# Reading a minibinder interface on an IDEAL domain protein

The surface our binder covers is part strand, part helix: an exposed tryptophan lies near a hydrophobic stretch, with acidic side chains around them. It belongs to an IDEAL domain-containing protein from Evansella, and the 63-residue minibinder meets it with two helices.

Target: MSTFFMVSVPERFLLECLYYGNSKENAVRSFQEMRQGDLLEVMDQGKYIIGIGWYVMITINSKETVYISIQQLEKAIQEKKIYTLIELELEYCCLKYQIDQALDCKNKELFMKAAKEYKKFLSLKEKSSRAFSVT

Starting binder: NSSEAFLALLTKLIKIMKSFLESGEVSSEEAERDFNEYSKRFSKNASPEVVKEAEEYYKELMQ

The two are predicted to dock like this:
Amino acid sequence: MSTFFMVSVPERFLLECLYYGNSKENAVRSFQEMRQGDLLEVMDQGKYIIGIGWYVMITINSKETVYISIQQLEKAIQEKKIYTLIELELEYCCLKYQIDQALDCKNKELFMKAAKEYKKFLSLKEKSSRAFSVT
Amino acid sequence: NSSEAFLALLTKLIKIMKSFLESGEVSSEEAERDFNEYSKRFSKNASPEVVKEAEEYYKELMQ
């Protein structure tokens, strides 16, 4: 079953993409700039590059297919730069709940903090809803 | 909180490793070594249940 990640951060960042090759010497690689809202479909295919490691095939925005190392995806998840579409929906709901709690308790400081985080995810929620509803 | 993402990624890695084992491109020893390294790193950021689920999936797929 396909797994989708979405780039969540507003800052652009680079991922090194492998296009072709199966060794350090013949690998054709270049950096691609990731932008907020980019959709990464994780495929069931990959590559193993001796001396470097494992790569998974990724389709970016349903248009370009490249290989991205497991190590880079791990780091992007760890740094909270990408989320699964399911995780984005859960995070959105959590922030909505925090805002409701802050309003119920009349906690201005908590409200401002939660609202700031909520704005970051608002445009992602729109994009996530479109991607999630595609059949 | 990131456990679902790490499980999804590790699950994909296991499937890829199995394909490479079946084709003979990687030895069983190489695949297991790499999986254990990734599992150990992921355990720092994922719940014990997620890491255990991935380890059980590896055993099921790889014997």
């Amino acid at each position: 079953m396909s797994t989708f990640f979405m780039v969540s951060v507003p800052e652009r960042f680079l991922l090194e993409c492998l296009y072709y090759g199966n060794s350090k010497e013949n690998a054709v690689r270049s950096f691609q700039e990731m932008r907020q809202g980019d959709l990464l479909e994780v495929m069931d295919q990959g590559k193993y590059i001796i001396g470097i490691g494992w790569y998974v095939m990724i389709t970016i925005n349903s248009k370009e297919t490249v290989y991205i190392s497991i190590q880079q995806l791990e780091k992007a998840i760890q740094e909270k730069k990408i989320y699964t579409l399911i995780e984005l929906e859960l995070e959105y709901c959590c922030l909505k709940y925090q805002i409701d709690q802050a309003l119920d308790c009349k906690n201005k400081e908590l409200f401002m903090k939660a609202a700031k985080e909520y704005k970051k995810f608002l445009s992602l929620k729109e994009k996530s809803s479109r991607a999630f509803s595609v059949t | 909180n990131s456990s679902e993402a790490f499980l999804a990624l590790l699950t994909k890695l296991i499937k890829i490793m199995k394909s490479f084992l079946e084709s003979g491109e990687v030895s069983s020893e190489e695949a297991e070594r790499d999986f254990n390294e990734y599992s150990k790193r992921f355990s720092k950021n994922a719940s014990p249940e997620v890491v255990k689920e991935a380890e059980e999936y590896y055993k099921e797929l790889m014997q």

Every structure and outcome here is a computed prediction, and nobody has measured binding. Each design adds edits to the best design so far and is compared with it. Edited positions always belong to the binder.

## The middle of the interface

We begin with I to T at position 16, D to I at 34 and R to N at 41. Per the model, these edits probably impair recognition severely. No reliable complex emerges. Threonine offers less hydrophobic surface to the target's W54 and V56, isoleucine cannot keep the hydrogen bond to W54, and asparagine cannot form the salt bridge to target E74. Any could be responsible.

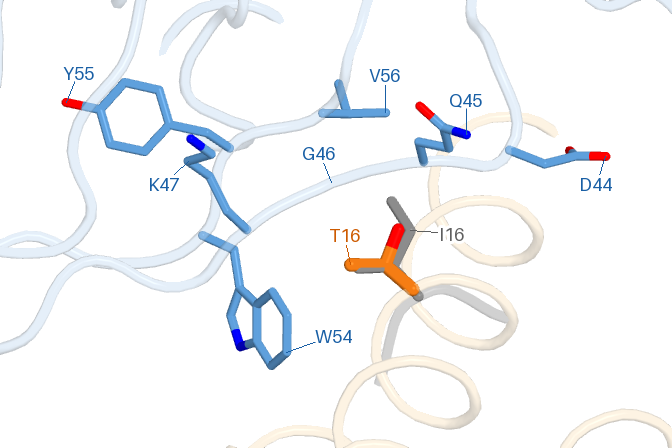
I to T at 16 near W54 and V56, with the old side chain gray, the new orange and target residues blue. Throughout, dashed lines are the polar contacts of just the one model drawn; some don't hold up in repeat predictions, and the text doesn't count them.

For the variant with A to L at position 8, L to R at 9 and R to L at 41, predicted binding deteriorates sharply. Its placement is uncertain. Binder L9 normally rests against the target's I70, L73 and I77, plausibly a poor home for a charge.

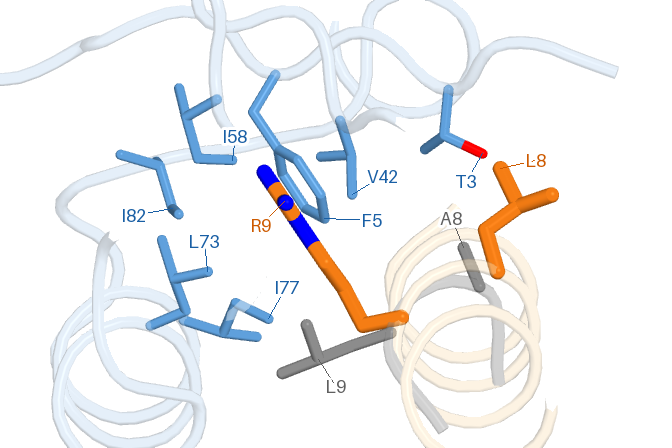
L to R at 9 and A to L at 8, overlaid on the earlier pose near T3, L73 and I77.

F to D at position 6, K to I at 15 and V to I at 26 make predicted binding stronger. Binder I15 now lies against target D44, I26 maintains contact with W54, and binder F42 reaches target I70. Yet D6 trades aromatic packing for a like charge near target E74, and binder R41 loses its salt bridge, so the contacts explain the gain only partly. All three edits carry forward.

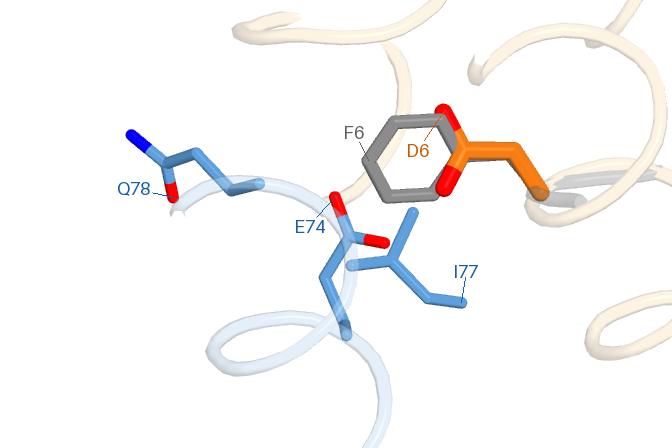
F to D at 6 beside E74, I77 and Q78.

The predicted outcome for N to W at position 1, I to L at 16 and N to L at 45 is a large loss. The model cannot settle on a pose. Leucine branches differently from isoleucine and may fit the target's W54 and V56 poorly; at 45 it cannot hydrogen-bond to target Q78.

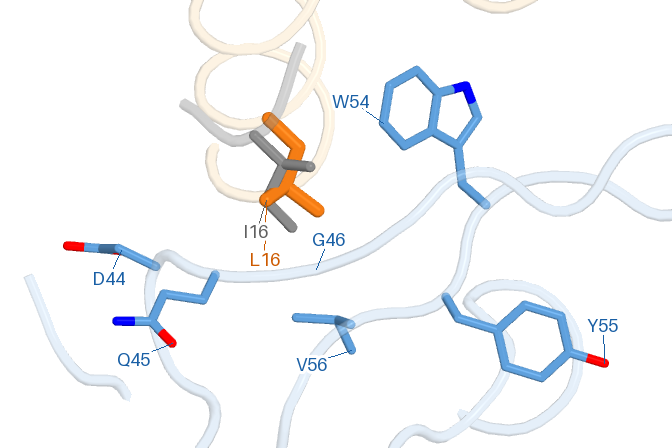
I to L at 16 near G46, W54 and V56.

## Aromatic side chains around the target's W54

Per the model, F to W at position 20, Y to I at 38 and N to Y at 45 probably weaken recognition greatly. No dependable pose results. Binder F20 fits against the target's G46, K47 and W54, where tryptophan may be too bulky. Isoleucine also lacks the hydroxyl with which binder Y38 bonds to W54's backbone.

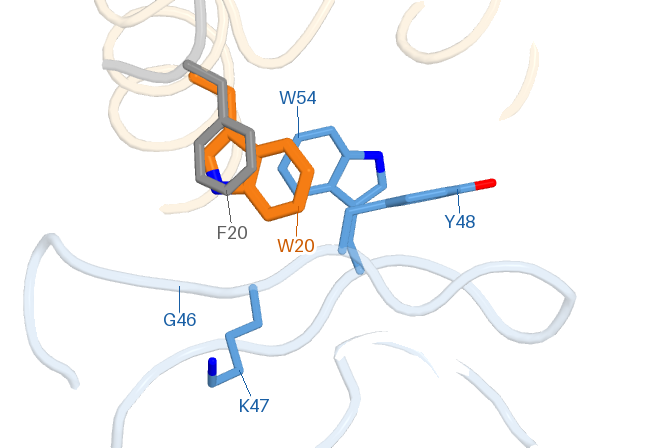
F to W at 20, overlaid on the earlier pose near G46, K47 and W54.

With E to N at position 4, Y to F at 38 and N to T at 45, modelled binding deteriorates. Binder N4 gains a hydrogen bond to target T84. F38 and T45 still touch their partners but lose the hydrogen bonds to the target's W54 and Q78, suggesting that packing alone does not replace them.

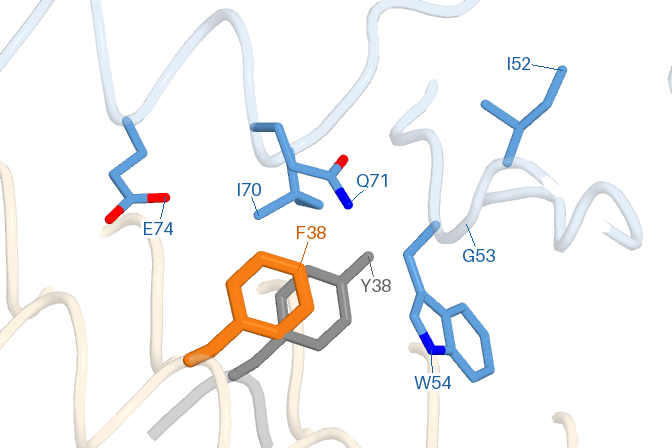
Y to F at 38 beside W54 and I70.

## Along the first helix and across to the second

E to L at position 4, D to P at 6 and I to P at 16 make predicted binding much weaker. The binder finds no clear placement. Proline lacks the amide hydrogen that helical bonding needs, so these edits may distort the first helix.

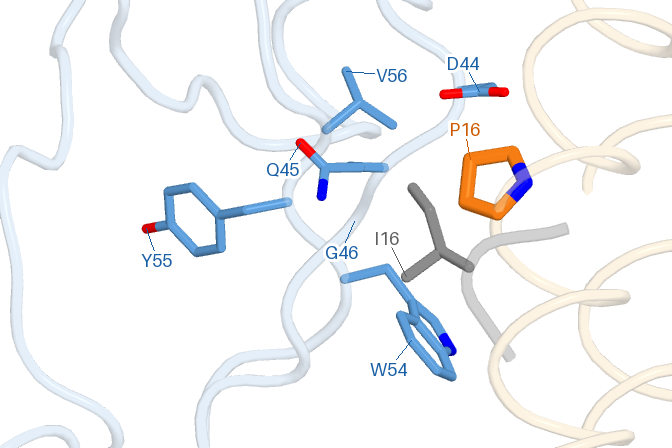
I to P at 16 near Q45, W54 and V56.

The computed outcome for A to Y at position 5, L to I at 13 and Y to I at 38 is a heavy loss. The complex is again uncertain. Binder A5 nestles against the target's F5 and I77, perhaps leaving no room for a ring. The other edits reshape side chains touching target W54 and I70.

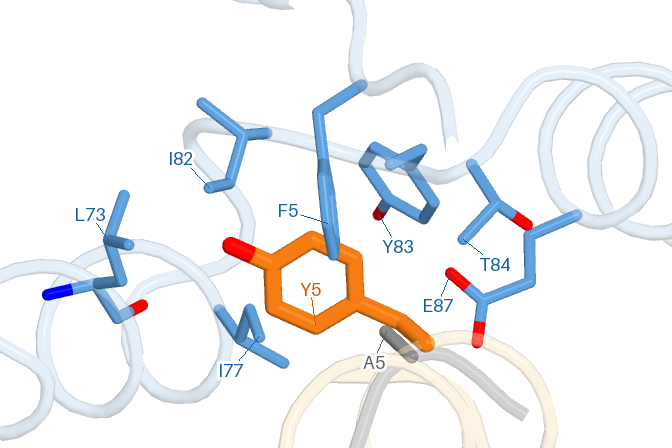
A to Y at 5, overlaid on the earlier pose near F5, I77 and E87.

According to the model, A to R at position 5, D to I at 6 and I to H at 16 probably impair recognition badly. Without a trustworthy pose, we can only infer that arginine and histidine are too large or polar for sites suited to alanine and isoleucine.

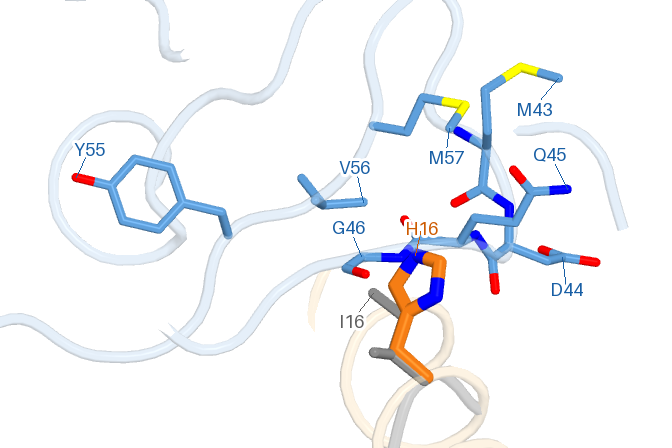
I to H at 16, overlaid on the earlier pose near Q45, G46 and V56.

For the design with E to I at position 4, T to K at 11 and K to H at 12, predicted binding improves. Binder I4 lies against target E87, removing a negative charge beside it, and K11 reaches target M1. H12 gives up lysine's salt bridge to target D44 but hydrogen-bonds to D44, T3 and the backbone of M43. Its compact polar ring may suit this edge, though the credit cannot be divided. All three edits carry forward.

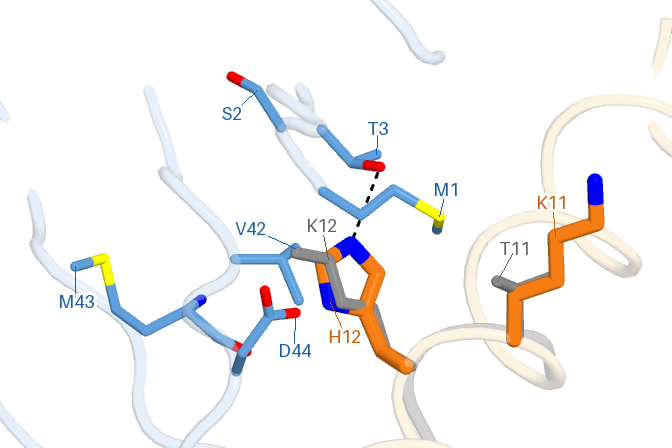
K to H at 12 and T to K at 11 near M1, T3, M43 and D44.

N to Y at position 1, M to W at 17 and Y to M at 38 make computed binding weaker. Binder Y1 only grazes the target, and W17 touches target W54 as methionine did. M38 retains target I70 but loses both packing and hydrogen bonding with W54, a plausible cause.

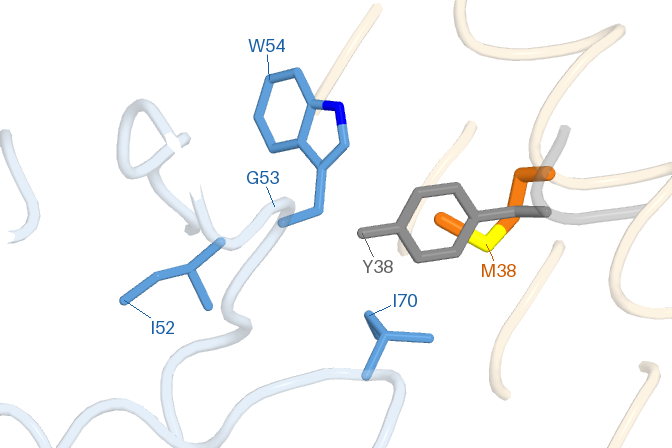
Y to M at 38 near W54 and I70.

The expected outcome for I to S at position 4, A to L at 5 and I to P at 15 is a major loss. No convincing pose remains. Leucine may crowd the target's F5 and I77, while proline may kink the helix where it meets target M1 and D44.

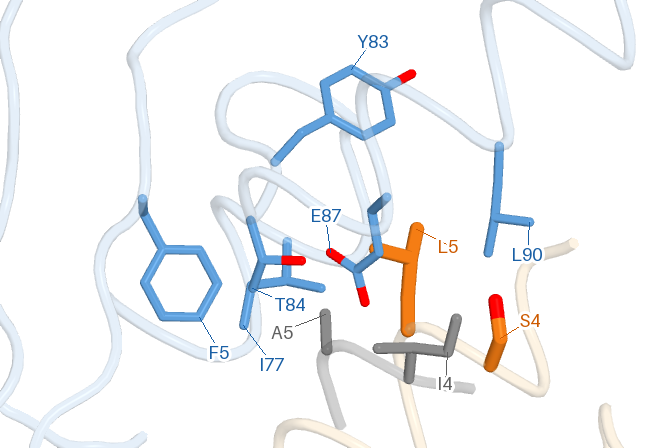
A to L at 5 and I to S at 4 near F5, I77 and E87.

Per the model, H to F at position 12, L to E at 13 and R to W at 41 probably harm recognition greatly. The binder's position is unresolved. Phenylalanine cannot make histidine's hydrogen bonds, and glutamate would bring charge against the target's hydrophobic W54 and I70.

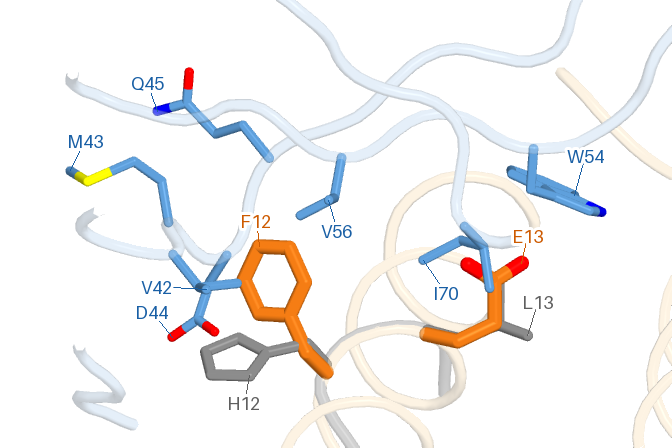
H to F at 12 and L to E at 13, overlaid on the earlier pose near D44, W54 and I70.

## The rim and the W54 patch

With S to A at position 2, A to Y at 8 and R to E at 41, predicted binding persists about unchanged. Binder Y8 adds contact with target I86, while position 2 loses a backbone hydrogen bond to target E87. Binder R41 was only brushing the target, which may explain why reversing its charge is tolerated. These edits are not kept.

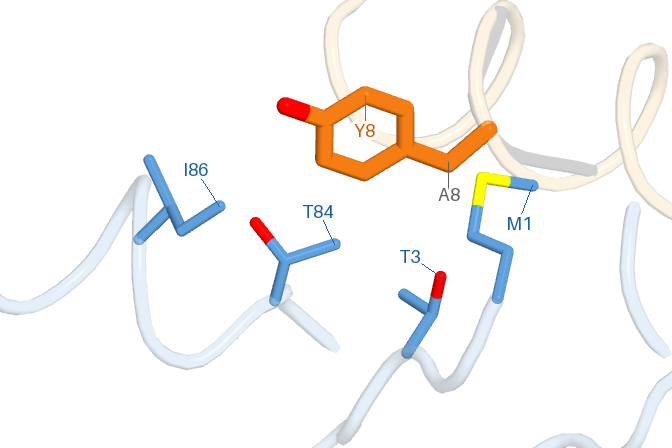
A to Y at 8 near T3 and I86.

L to M at position 13, F to L at 20 and Y to K at 38 make modelled binding far weaker. Binder M13 has no steady contact, L20 loses target G46, and K38 leaves target W54. A new salt bridge from K38 to target E74 apparently cannot compensate.

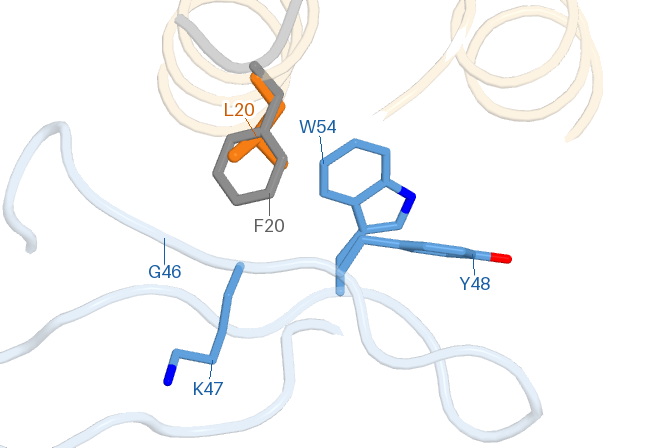
F to L at 20 near G46, K47 and W54.

The predicted outcome for N to M at position 1, K to F at 11 and F to L at 20 is a steep loss. Positions 1 and 11 keep similar contacts, but L20 again loses target G46, and binder L9 and L13 slip off target I70. The repetition suggests that phenylalanine's flat ring matters, without isolating it.

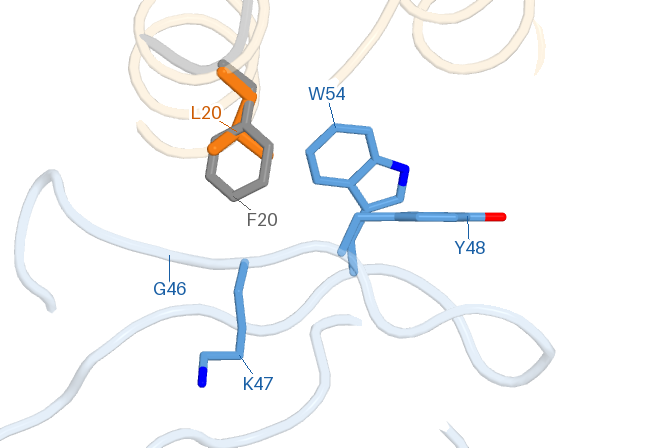
F to L at 20 beside G46, Y48 and W54.

Per the model, N to S at position 1, S to N at 3 and E to D at 22 probably leave recognition intact. Position 1 goes from grazing target E87 to grazing target K80, and the others make no steady contact. These edits are not kept.

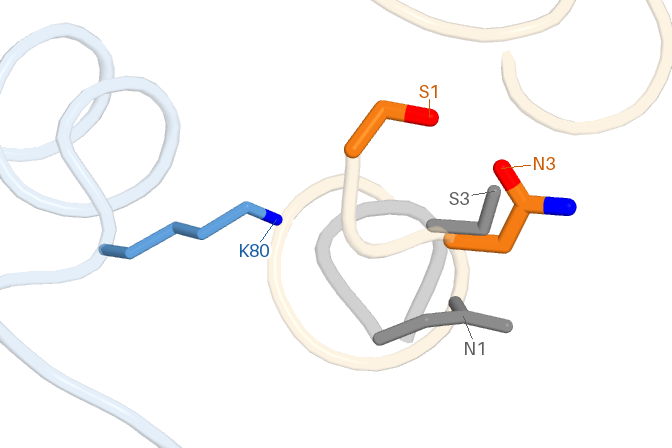
N to S at 1 and S to N at 3 near K80, with the old binder overlaid on the new pose.

## What the target wants

The best design overall carries I4, D6, K11, H12, I15 and I26. It has a confidently modelled interface and is predicted to bind better than the start.

Final binder: NSSIADLALLKHLIIIMKSFLESGEISSEEAERDFNEYSKRFSKNASPEVVKEAEEYYKELMQ

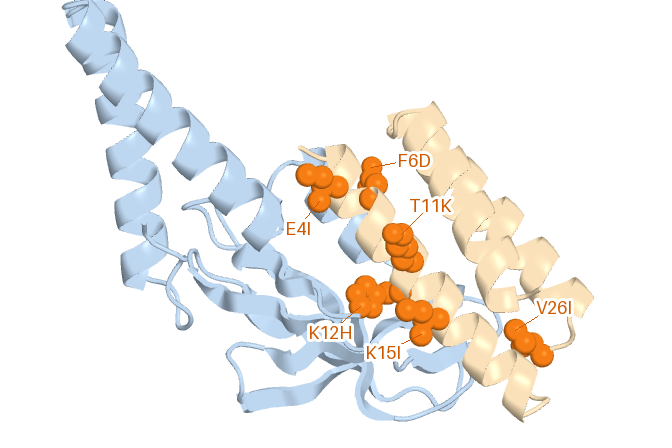
The final complex, target pale blue and binder pale orange, with changed side chains as orange spheres.

Although every edit comes in a group, the predictions favor a consistent hydrophobic core: a small alanine at 5 against the target's F5 and I77, leucines at 9 and 13 on target I70, and isoleucine at 16 and phenylalanine at 20 around target W54. They also favor hydrogen-bonding side chains, with histidine at 12 facing target T3 and D44, tyrosine at 38 on W54's backbone, and probably aspartate at 34 and asparagine at 45.

Binder positions 1, 2, 3, 8, 22 and 41 appear more forgiving. The predictions argue against prolines in the first helix, bulk at 5, charge at 9 or 13, and even conservative replacements at 13, 16, 20 and 38.